Q: What surface of Gp239 does this nanobody cover?

A: It covers the end of a largely acidic helix, the loop after it and a neighboring patch of strands. All structures and binding outcomes here come from computed models, with nothing measured.

Q: The target sequence is MRKAELVSKLVDRVEGLSAEKASKAINGVFDIIAEALEKGDSYSHDKFGTFKVVTRAPRKGRNPKTGETIEIDAKNAVKLIVSSHLKDVVNESNK

The starting nanobody, numbered sequentially along the chain rather than by an antibody scheme, is QVQLQESGGGLVQAGGSLRLSCAVSGSISSFAQMGWYRQAPGKQREFVASILGGGDAAYRDSVKGRFTISRDNAKNTVYLQMNSLKPEDTAVYYCNAQKFHIFRGPGVDNYWGQGTQVTVSS

Backbone model:
């Protein structure tokens, strides 16, 4: 699903919402989440998950060309840590 | 211009403790991550510890449990408490501050202090 379909579905859910306002609201949501991540903060959305920065400490690796053990430097990644509620939905858990 | 000023280095006997400080000339809350790196003579600069704006900390395995990074946003200062110091901890310690970029293309701006010498004698 791309943004245009998301806008259409949001307009269908919210009485009186225009496609233009829906598009701006969707962009605003992701911009605000991104601004939090730029500060090293997180955003938690109930029953969905948490957007956060995760730091991986340096670790040992192997240079594939030489076979030498090398240190892989610390790295940051942006992650969505999925809630248990959302995990249960896609696994069709019994009951 | 962002300026980082380290202090608290010195000479200490093995098993001793030091507390490093890094004063930031601007607001430290404007940085996504604060951290400490170190460089021994003839070696590459290596990561020691970092702390995110949300408070999560990360450590190099060789210092985990001995070193603690913390930040005081009101004082615009980052600390590294170094306990149970070993001769192999001898290095120049550098304060690092990072700003993340998502909107202007992916990247990280790095700001470095001048360094403070830590020497651990046996």
């Amino acid at each position: 699903m791309r943004k245009a379909e998301l806008v259409s579905k949001l307009v269908d859910r919210v009485e009186g919402l225009s496609a233009e306002k829906a598009s701006k609201a969707i962009n605003g949501v992701f911009d605000i989440i991104a601004e939090a991540l730029e500060k090293g903060d997180s955003y938690s959305h109930d029953k969905f998950g948490t957007f956060k920065v995760v730091t991986r400490a340096p670790r040992k690796g192997r240079n594939p060309k030489t076979g030498e053990t090398i240190e892989i430097d610390a790295k940051n990644a942006v992650k969505l840590i999925v809630s248990s509620h959302l995990k249960d939905v896609v696994n069709e858990s019994n009951k | 211009q962002v300026q980082l000023q380290e202090s608290g280095g010195g000479l200490v006997q093995a098993g001793g403790s030091l507390r490093l400080s890094c004063a930031v000339s601007g607001s430290i809350s404007s940085f996504a991550q604060m951290g400490w790196y170190r460089q021994a003579p003839g070696k590459q600069r290596e990561f020691v510890a970092s702390i995110l704006g949300g408070g999560d900390a990360a450590y190099r395995d060789s210092v985990k449990g001995r070193f603690t990074i913390s930040r005081d946003n009101a004082k615009n200062t980052v600390y590294l408490q170094m306990n149970s110091l070993k001769p192999e901890d001898t290095a120049v310690y550098y304060c690092n501050a990072q700003k993340f970029h998502i909107f202007r293309g992916p990247g990280v701006d790095n700001y470095w202090g001048q360094g403070t010498q830590v020497t651990v004698s046996s």

The first step combines L52T in CDR2 with F100L in CDR3. Both original residues rest on target V53, and F100 also on target E38. Should I worry about binding?

A: Yes, it is predicted to worsen. No reliable pose emerges, perhaps because both changes shrink the nonpolar cover over V53. The starting nanobody remains the working design.

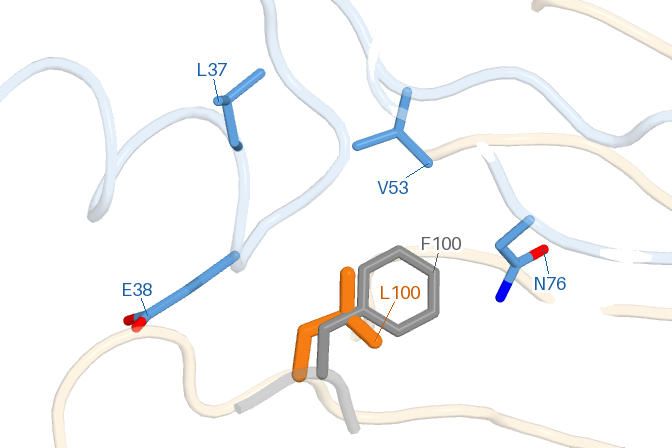
F100L is shown near target L37, E38 and V53, with the old side chain gray, the new one orange and target residues blue. Here and below, any dashes link polar atoms that lie close in one sampled model; the description keeps to bonds found in a majority of the models.

Q: F103 in CDR3 lies along the target helix at D31, A34, E35 and E38. Should I prioritize F103N?

A: There is no particular reason to: predicted binding is about the same, so F103 stays. Asparagine loses the packing but has a backbone hydrogen bond to E38, suggesting the ring is dispensable.

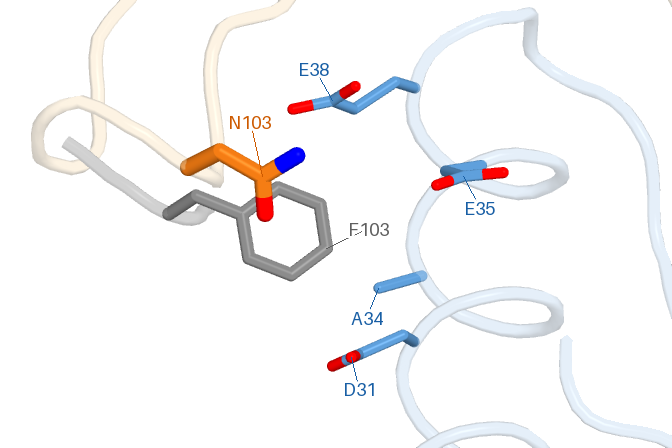
F103N is shown with target D31, A34, E35 and E38.

Q: In CDR2, G53 grazes the target's K39–D41 loop, while G54 hydrogen-bonds through its backbone to G40 and D41. Does G53E with G54W improve or worsen binding?

A: It worsens predicted binding, leaving the pose uncertain. Two large side chains may crowd this close backbone approach.

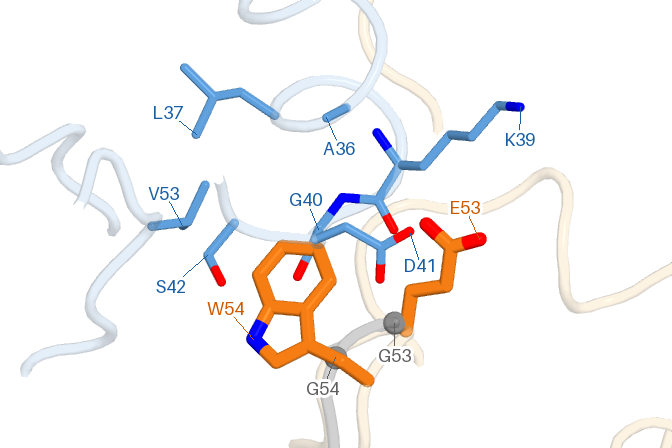
G53E and G54W are overlaid on the earlier pose near target K39, G40 and D41.

Q: A32 in CDR1 leans on target K39, and H101 in CDR3 brushes target E38. Could A32Y with H101N damage binding?

A: Yes, the prediction is worse, with no dependable placement. Tyrosine may be too bulky beside the helix end, though H101N could contribute.

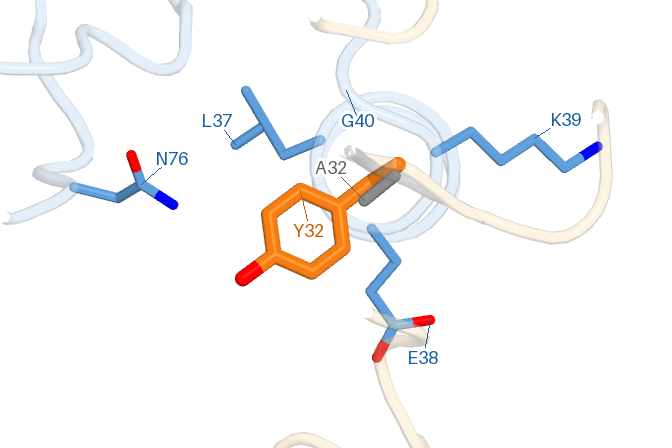
A32Y is overlaid on the earlier pose near target E38, K39 and G40.

Q: S50 in CDR2 skims target T55. I102 in CDR3 sits against target A34 and E38, with a backbone hydrogen bond to E38. Is S50A with I102V worth prioritizing?

A: No, predicted binding falls and the pose is unresolved. Valine may fit the helix less well, but the changes can't be separated.

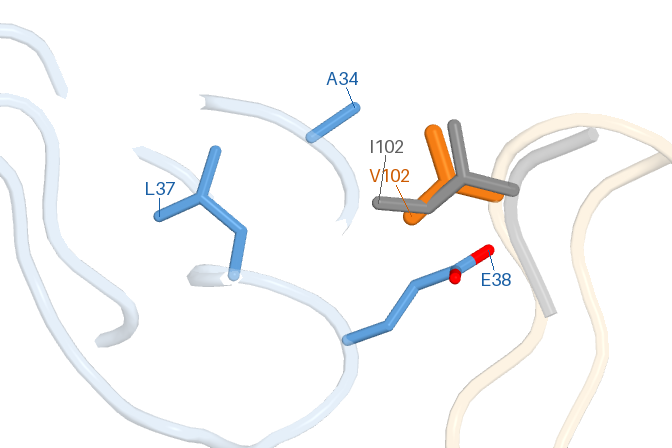
I102V is shown with target A34, L37 and E38.

Q: Does F100N alone, replacing the ring against target E38 and V53, help or hurt?

A: It hurts predicted binding, and no convincing complex forms. A small polar amide probably cannot replace the ring's broad nonpolar surface.

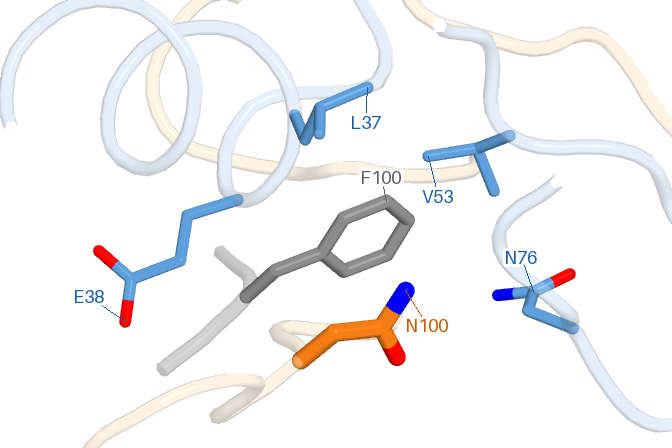
F100N is shown with target L37, E38 and V53.

Q: Q33 in CDR1 hydrogen-bonds to target T55 and N76, and H101 lightly touches target E38. Should Q33H with H101I worry me?

A: Yes, binding is expected to weaken, with the pose in doubt. Histidine may lack the flexible reach for those bonds, though H101I could also matter.

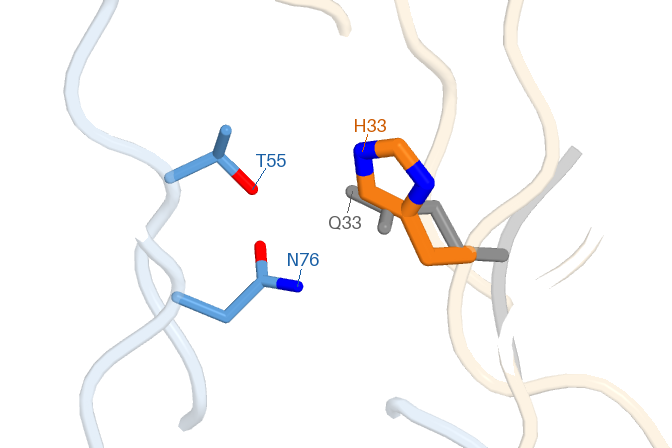
Q33H is shown with target T55 and N76.

Q: In CDR2, S50 and Y59 only graze target T55 and A57, respectively. Should I prioritize S50D with Y59V?

A: No, predicted binding drops, without a trustworthy pose. Such faint original contacts don't explain the loss.

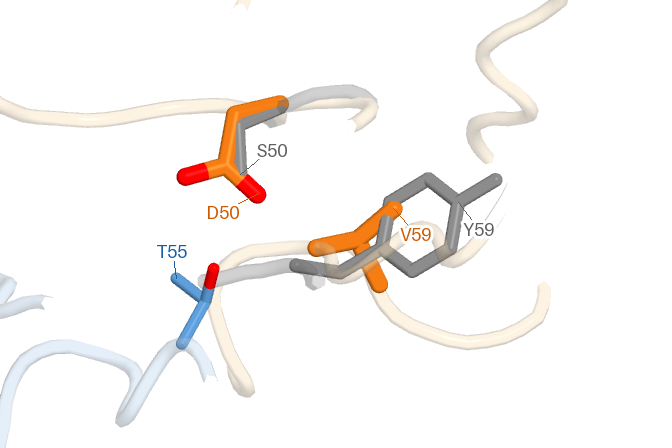
S50D and Y59V are overlaid on the earlier pose near target T55.

Q: G54 bonds to the target's G40–D41 loop, and I102 rests on its helix. Is G54R with I102L better or worse?

A: Worse, by prediction, and the docking is unclear. Arginine may crowd the loop, or leucine's different branching may suit the helix poorly.

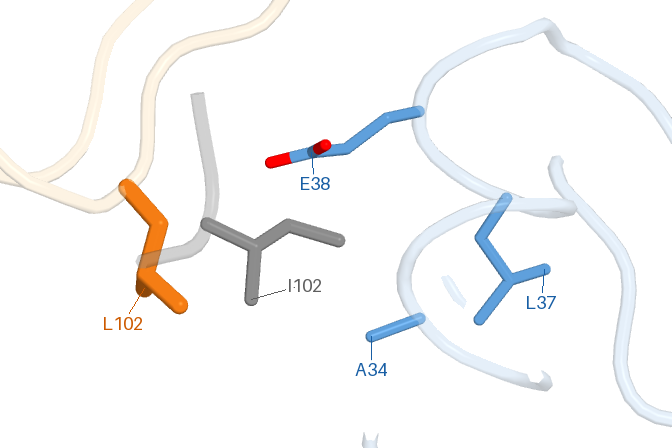
I102L is overlaid on the earlier pose near target A34, L37 and E38.

Q: G53 skirts the target loop, and D56 in CDR2 forms a salt bridge with target K52. Might G53L with D56Y wreck binding?

A: It is predicted to weaken, with no settled pose. Tyrosine cannot keep the charge pair, and leucine may crowd the loop.

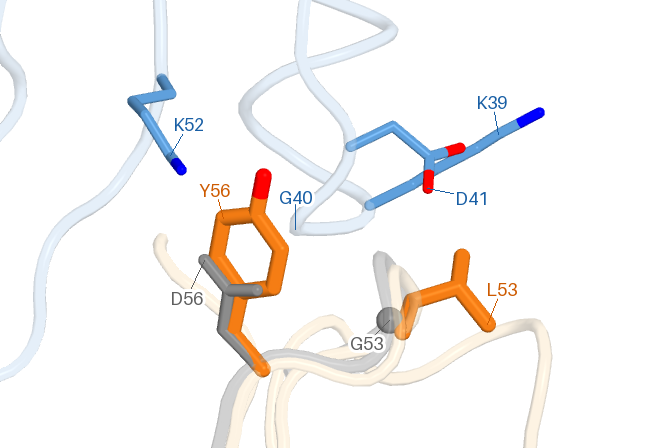
G53L and D56Y are overlaid on the earlier pose near target K39, G40, D41 and K52.

Q: Should I prioritize I102T alone, at the contact with target A34 and E38?

A: No, modelled binding falls and the placement is unreliable. Threonine keeps the branching but is smaller and polar. Together with the valine and leucine steps, this suggests that both shape and nonpolar bulk matter.

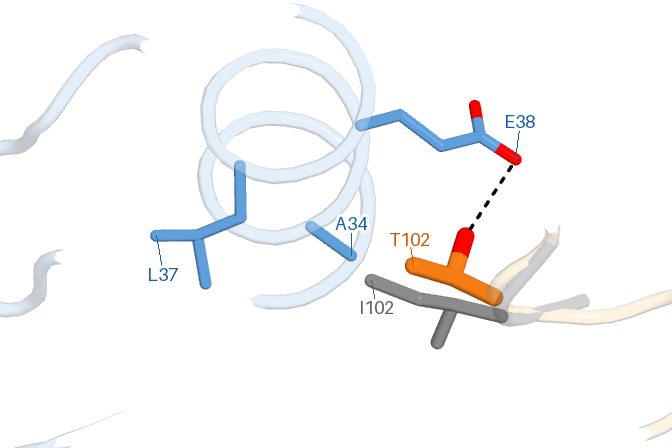
I102T is shown with target A34, L37 and E38.

Q: Does G54N alone, at the backbone bonds to target G40 and D41, improve or worsen binding?

A: It improves predicted binding and joins the working design. N54 keeps the G40 bond and loses the D41 bond, while binder G53 gains its own backbone bond to G40. Asparagine can adopt backbone shapes usually favored by glycine, so it may settle this turn without the bulk of tryptophan or arginine.

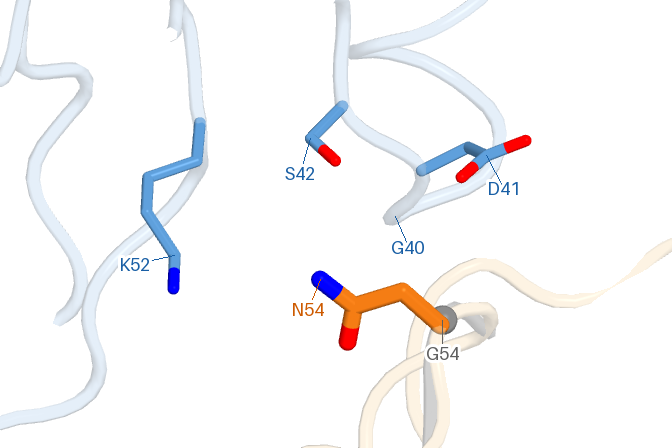
G54N is shown with target G40, D41, S42 and K52.

Q: A32 touches target K39, and F103 now rests on target D31 and A34. Should I worry about A32G with F103K?

A: No, the pair is predicted to enhance binding, and both carry forward. G32 forms a backbone-to-backbone hydrogen bond with target E38. K103 lies against target D31 and E35, makes a salt bridge with E35 and a backbone bond to E38. Glycine may allow a closer approach while lysine complements the acidic helix, but neither is tested alone.

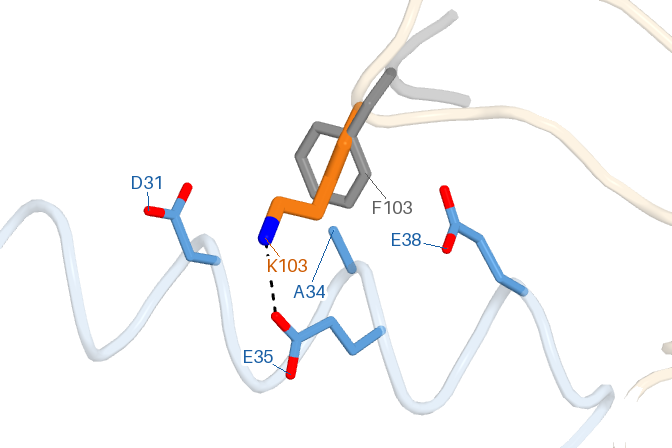
F103K is shown with target D31, A34, E35 and E38.

Q: S29 in CDR1 grazes target K39, and G32 bonds to the backbone of target E38. Does S29G with G32S deserve priority?

A: No, predicted binding declines. G29 has no lasting contact, and S32 still bonds to E38's backbone, but no longer backbone to backbone. Even a small side chain may disturb that approach, though glycine at 29 could also loosen CDR1.

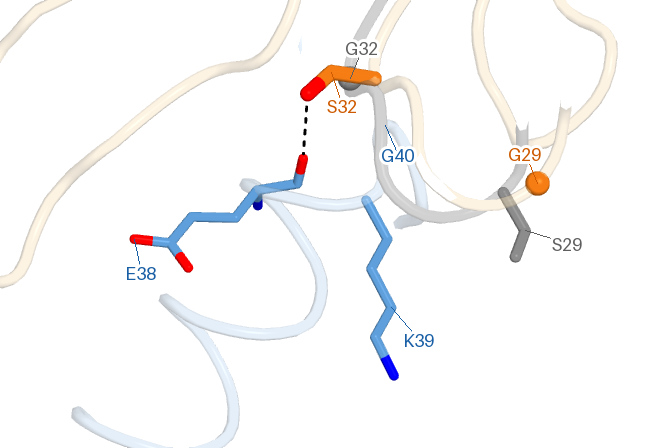
S29G and G32S are shown with target E38, K39 and G40.

Q: Q33 bonds to target T55 and N76, and N54 to the backbone of target G40. Does Q33D with N54D help or hurt?

A: Predicted binding is far worse, and no credible pose remains. Aspartate at 33 may be too short, and two added negative charges may be repelled by target E38 and D41.

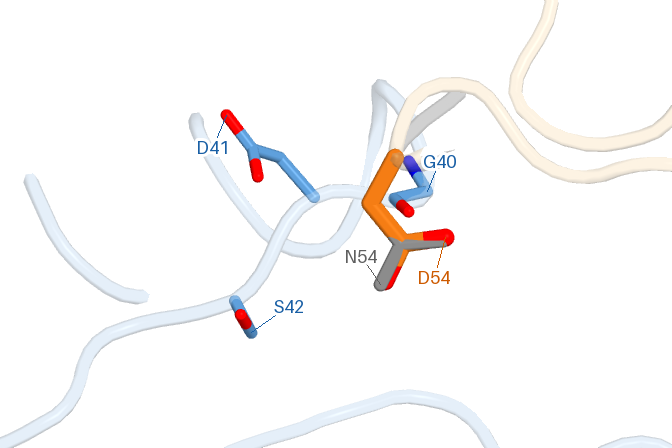
N54D is overlaid on the earlier pose near target G40, D41 and S42.

Q: Q33 has those same two bonds, while P106 in CDR3 has no stable target contact. Should Q33R with P106K concern me?

A: No, binding is expected to improve, and both enter the working design. R33 lies against target T55 and hydrogen-bonds to N76. Binder L52 gains contact with target V54, and binder Q98 gains a bond to N76. Arginine's reach plausibly helps, but K106, though still without steady contact, could act through charge or loop shape.

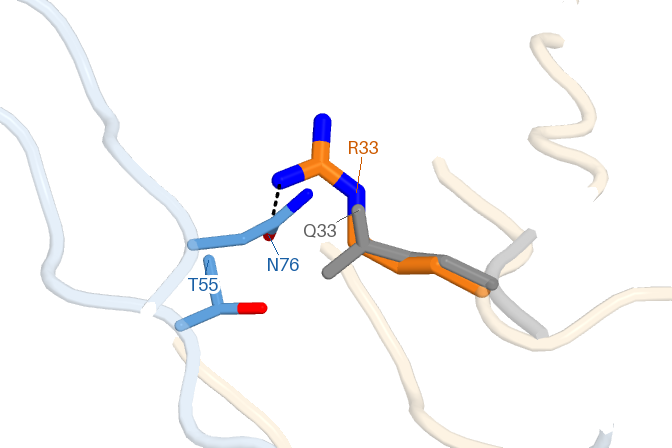
Q33R is shown with target T55 and N76.

Q: K103 pairs with target E35 and touches D31 and E38, while its neighbor R104 brushes target E38. Should I prioritize K103R with R104D?

A: Not especially: predicted binding is about unchanged, so the working design stands. R103 makes salt bridges with both E35 and E38 and touches A34, but D104 has no steady contact and binder I102 loses its packing on A34. The gains and losses may cancel.

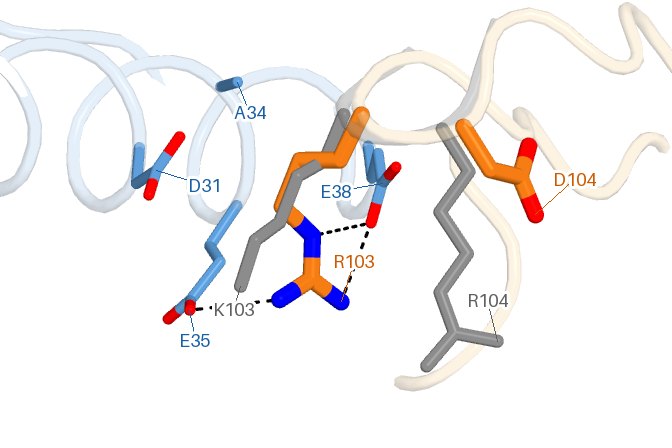
K103R and R104D are shown with target D31, A34, E35 and E38.

Q: Which design is best overall?

A: The one carrying A32G, Q33R, G54N, F103K and P106K. Its predicted binding is far better than the start's, though confidence in the interface is only moderate.

Its sequence is QVQLQESGGGLVQAGGSLRLSCAVSGSISSFGRMGWYRQAPGKQREFVASILGNGDAAYRDSVKGRFTISRDNAKNTVYLQMNSLKPEDTAVYYCNAQKFHIKRGKGVDNYWGQGTQVTVSS

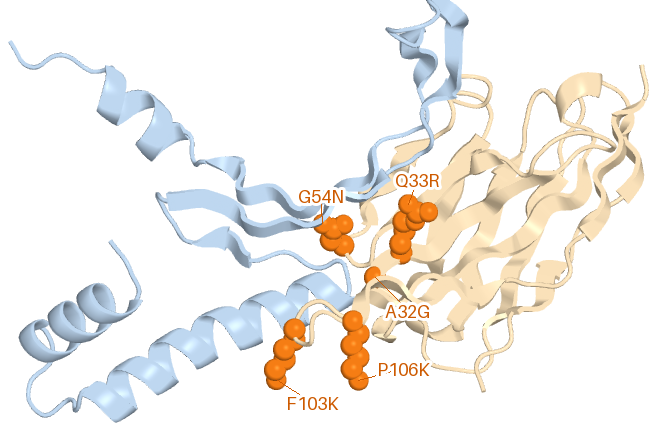
The final complex shows the target in pale blue and the binder in pale orange, with changed side chains as orange spheres.

Q: What does this target want from a binder?

A: The predictions favor a nonpolar center: binder F100 against target E38 and V53, I102 against A34, L37 and E38, and L52 against V53 and V54. Around it, they favor glycine at binder position 32 and asparagine at 54 for backbone bonds to target E38 and G40, a long hydrogen-bond donor at 33 for N76, and a positive side chain at 103 for E35. The evidence for 32, 33 and 103 comes largely from paired changes.

The best model also retains salt bridges from binder D56 to target K52 and binder R60 to target E71, with framework F47 against target T55, P58 and A74. The predictions discourage smaller polar residues at 100 and 102 and, less certainly, bulk at 32, 53 and 54 or acidic residues at 33 and 54.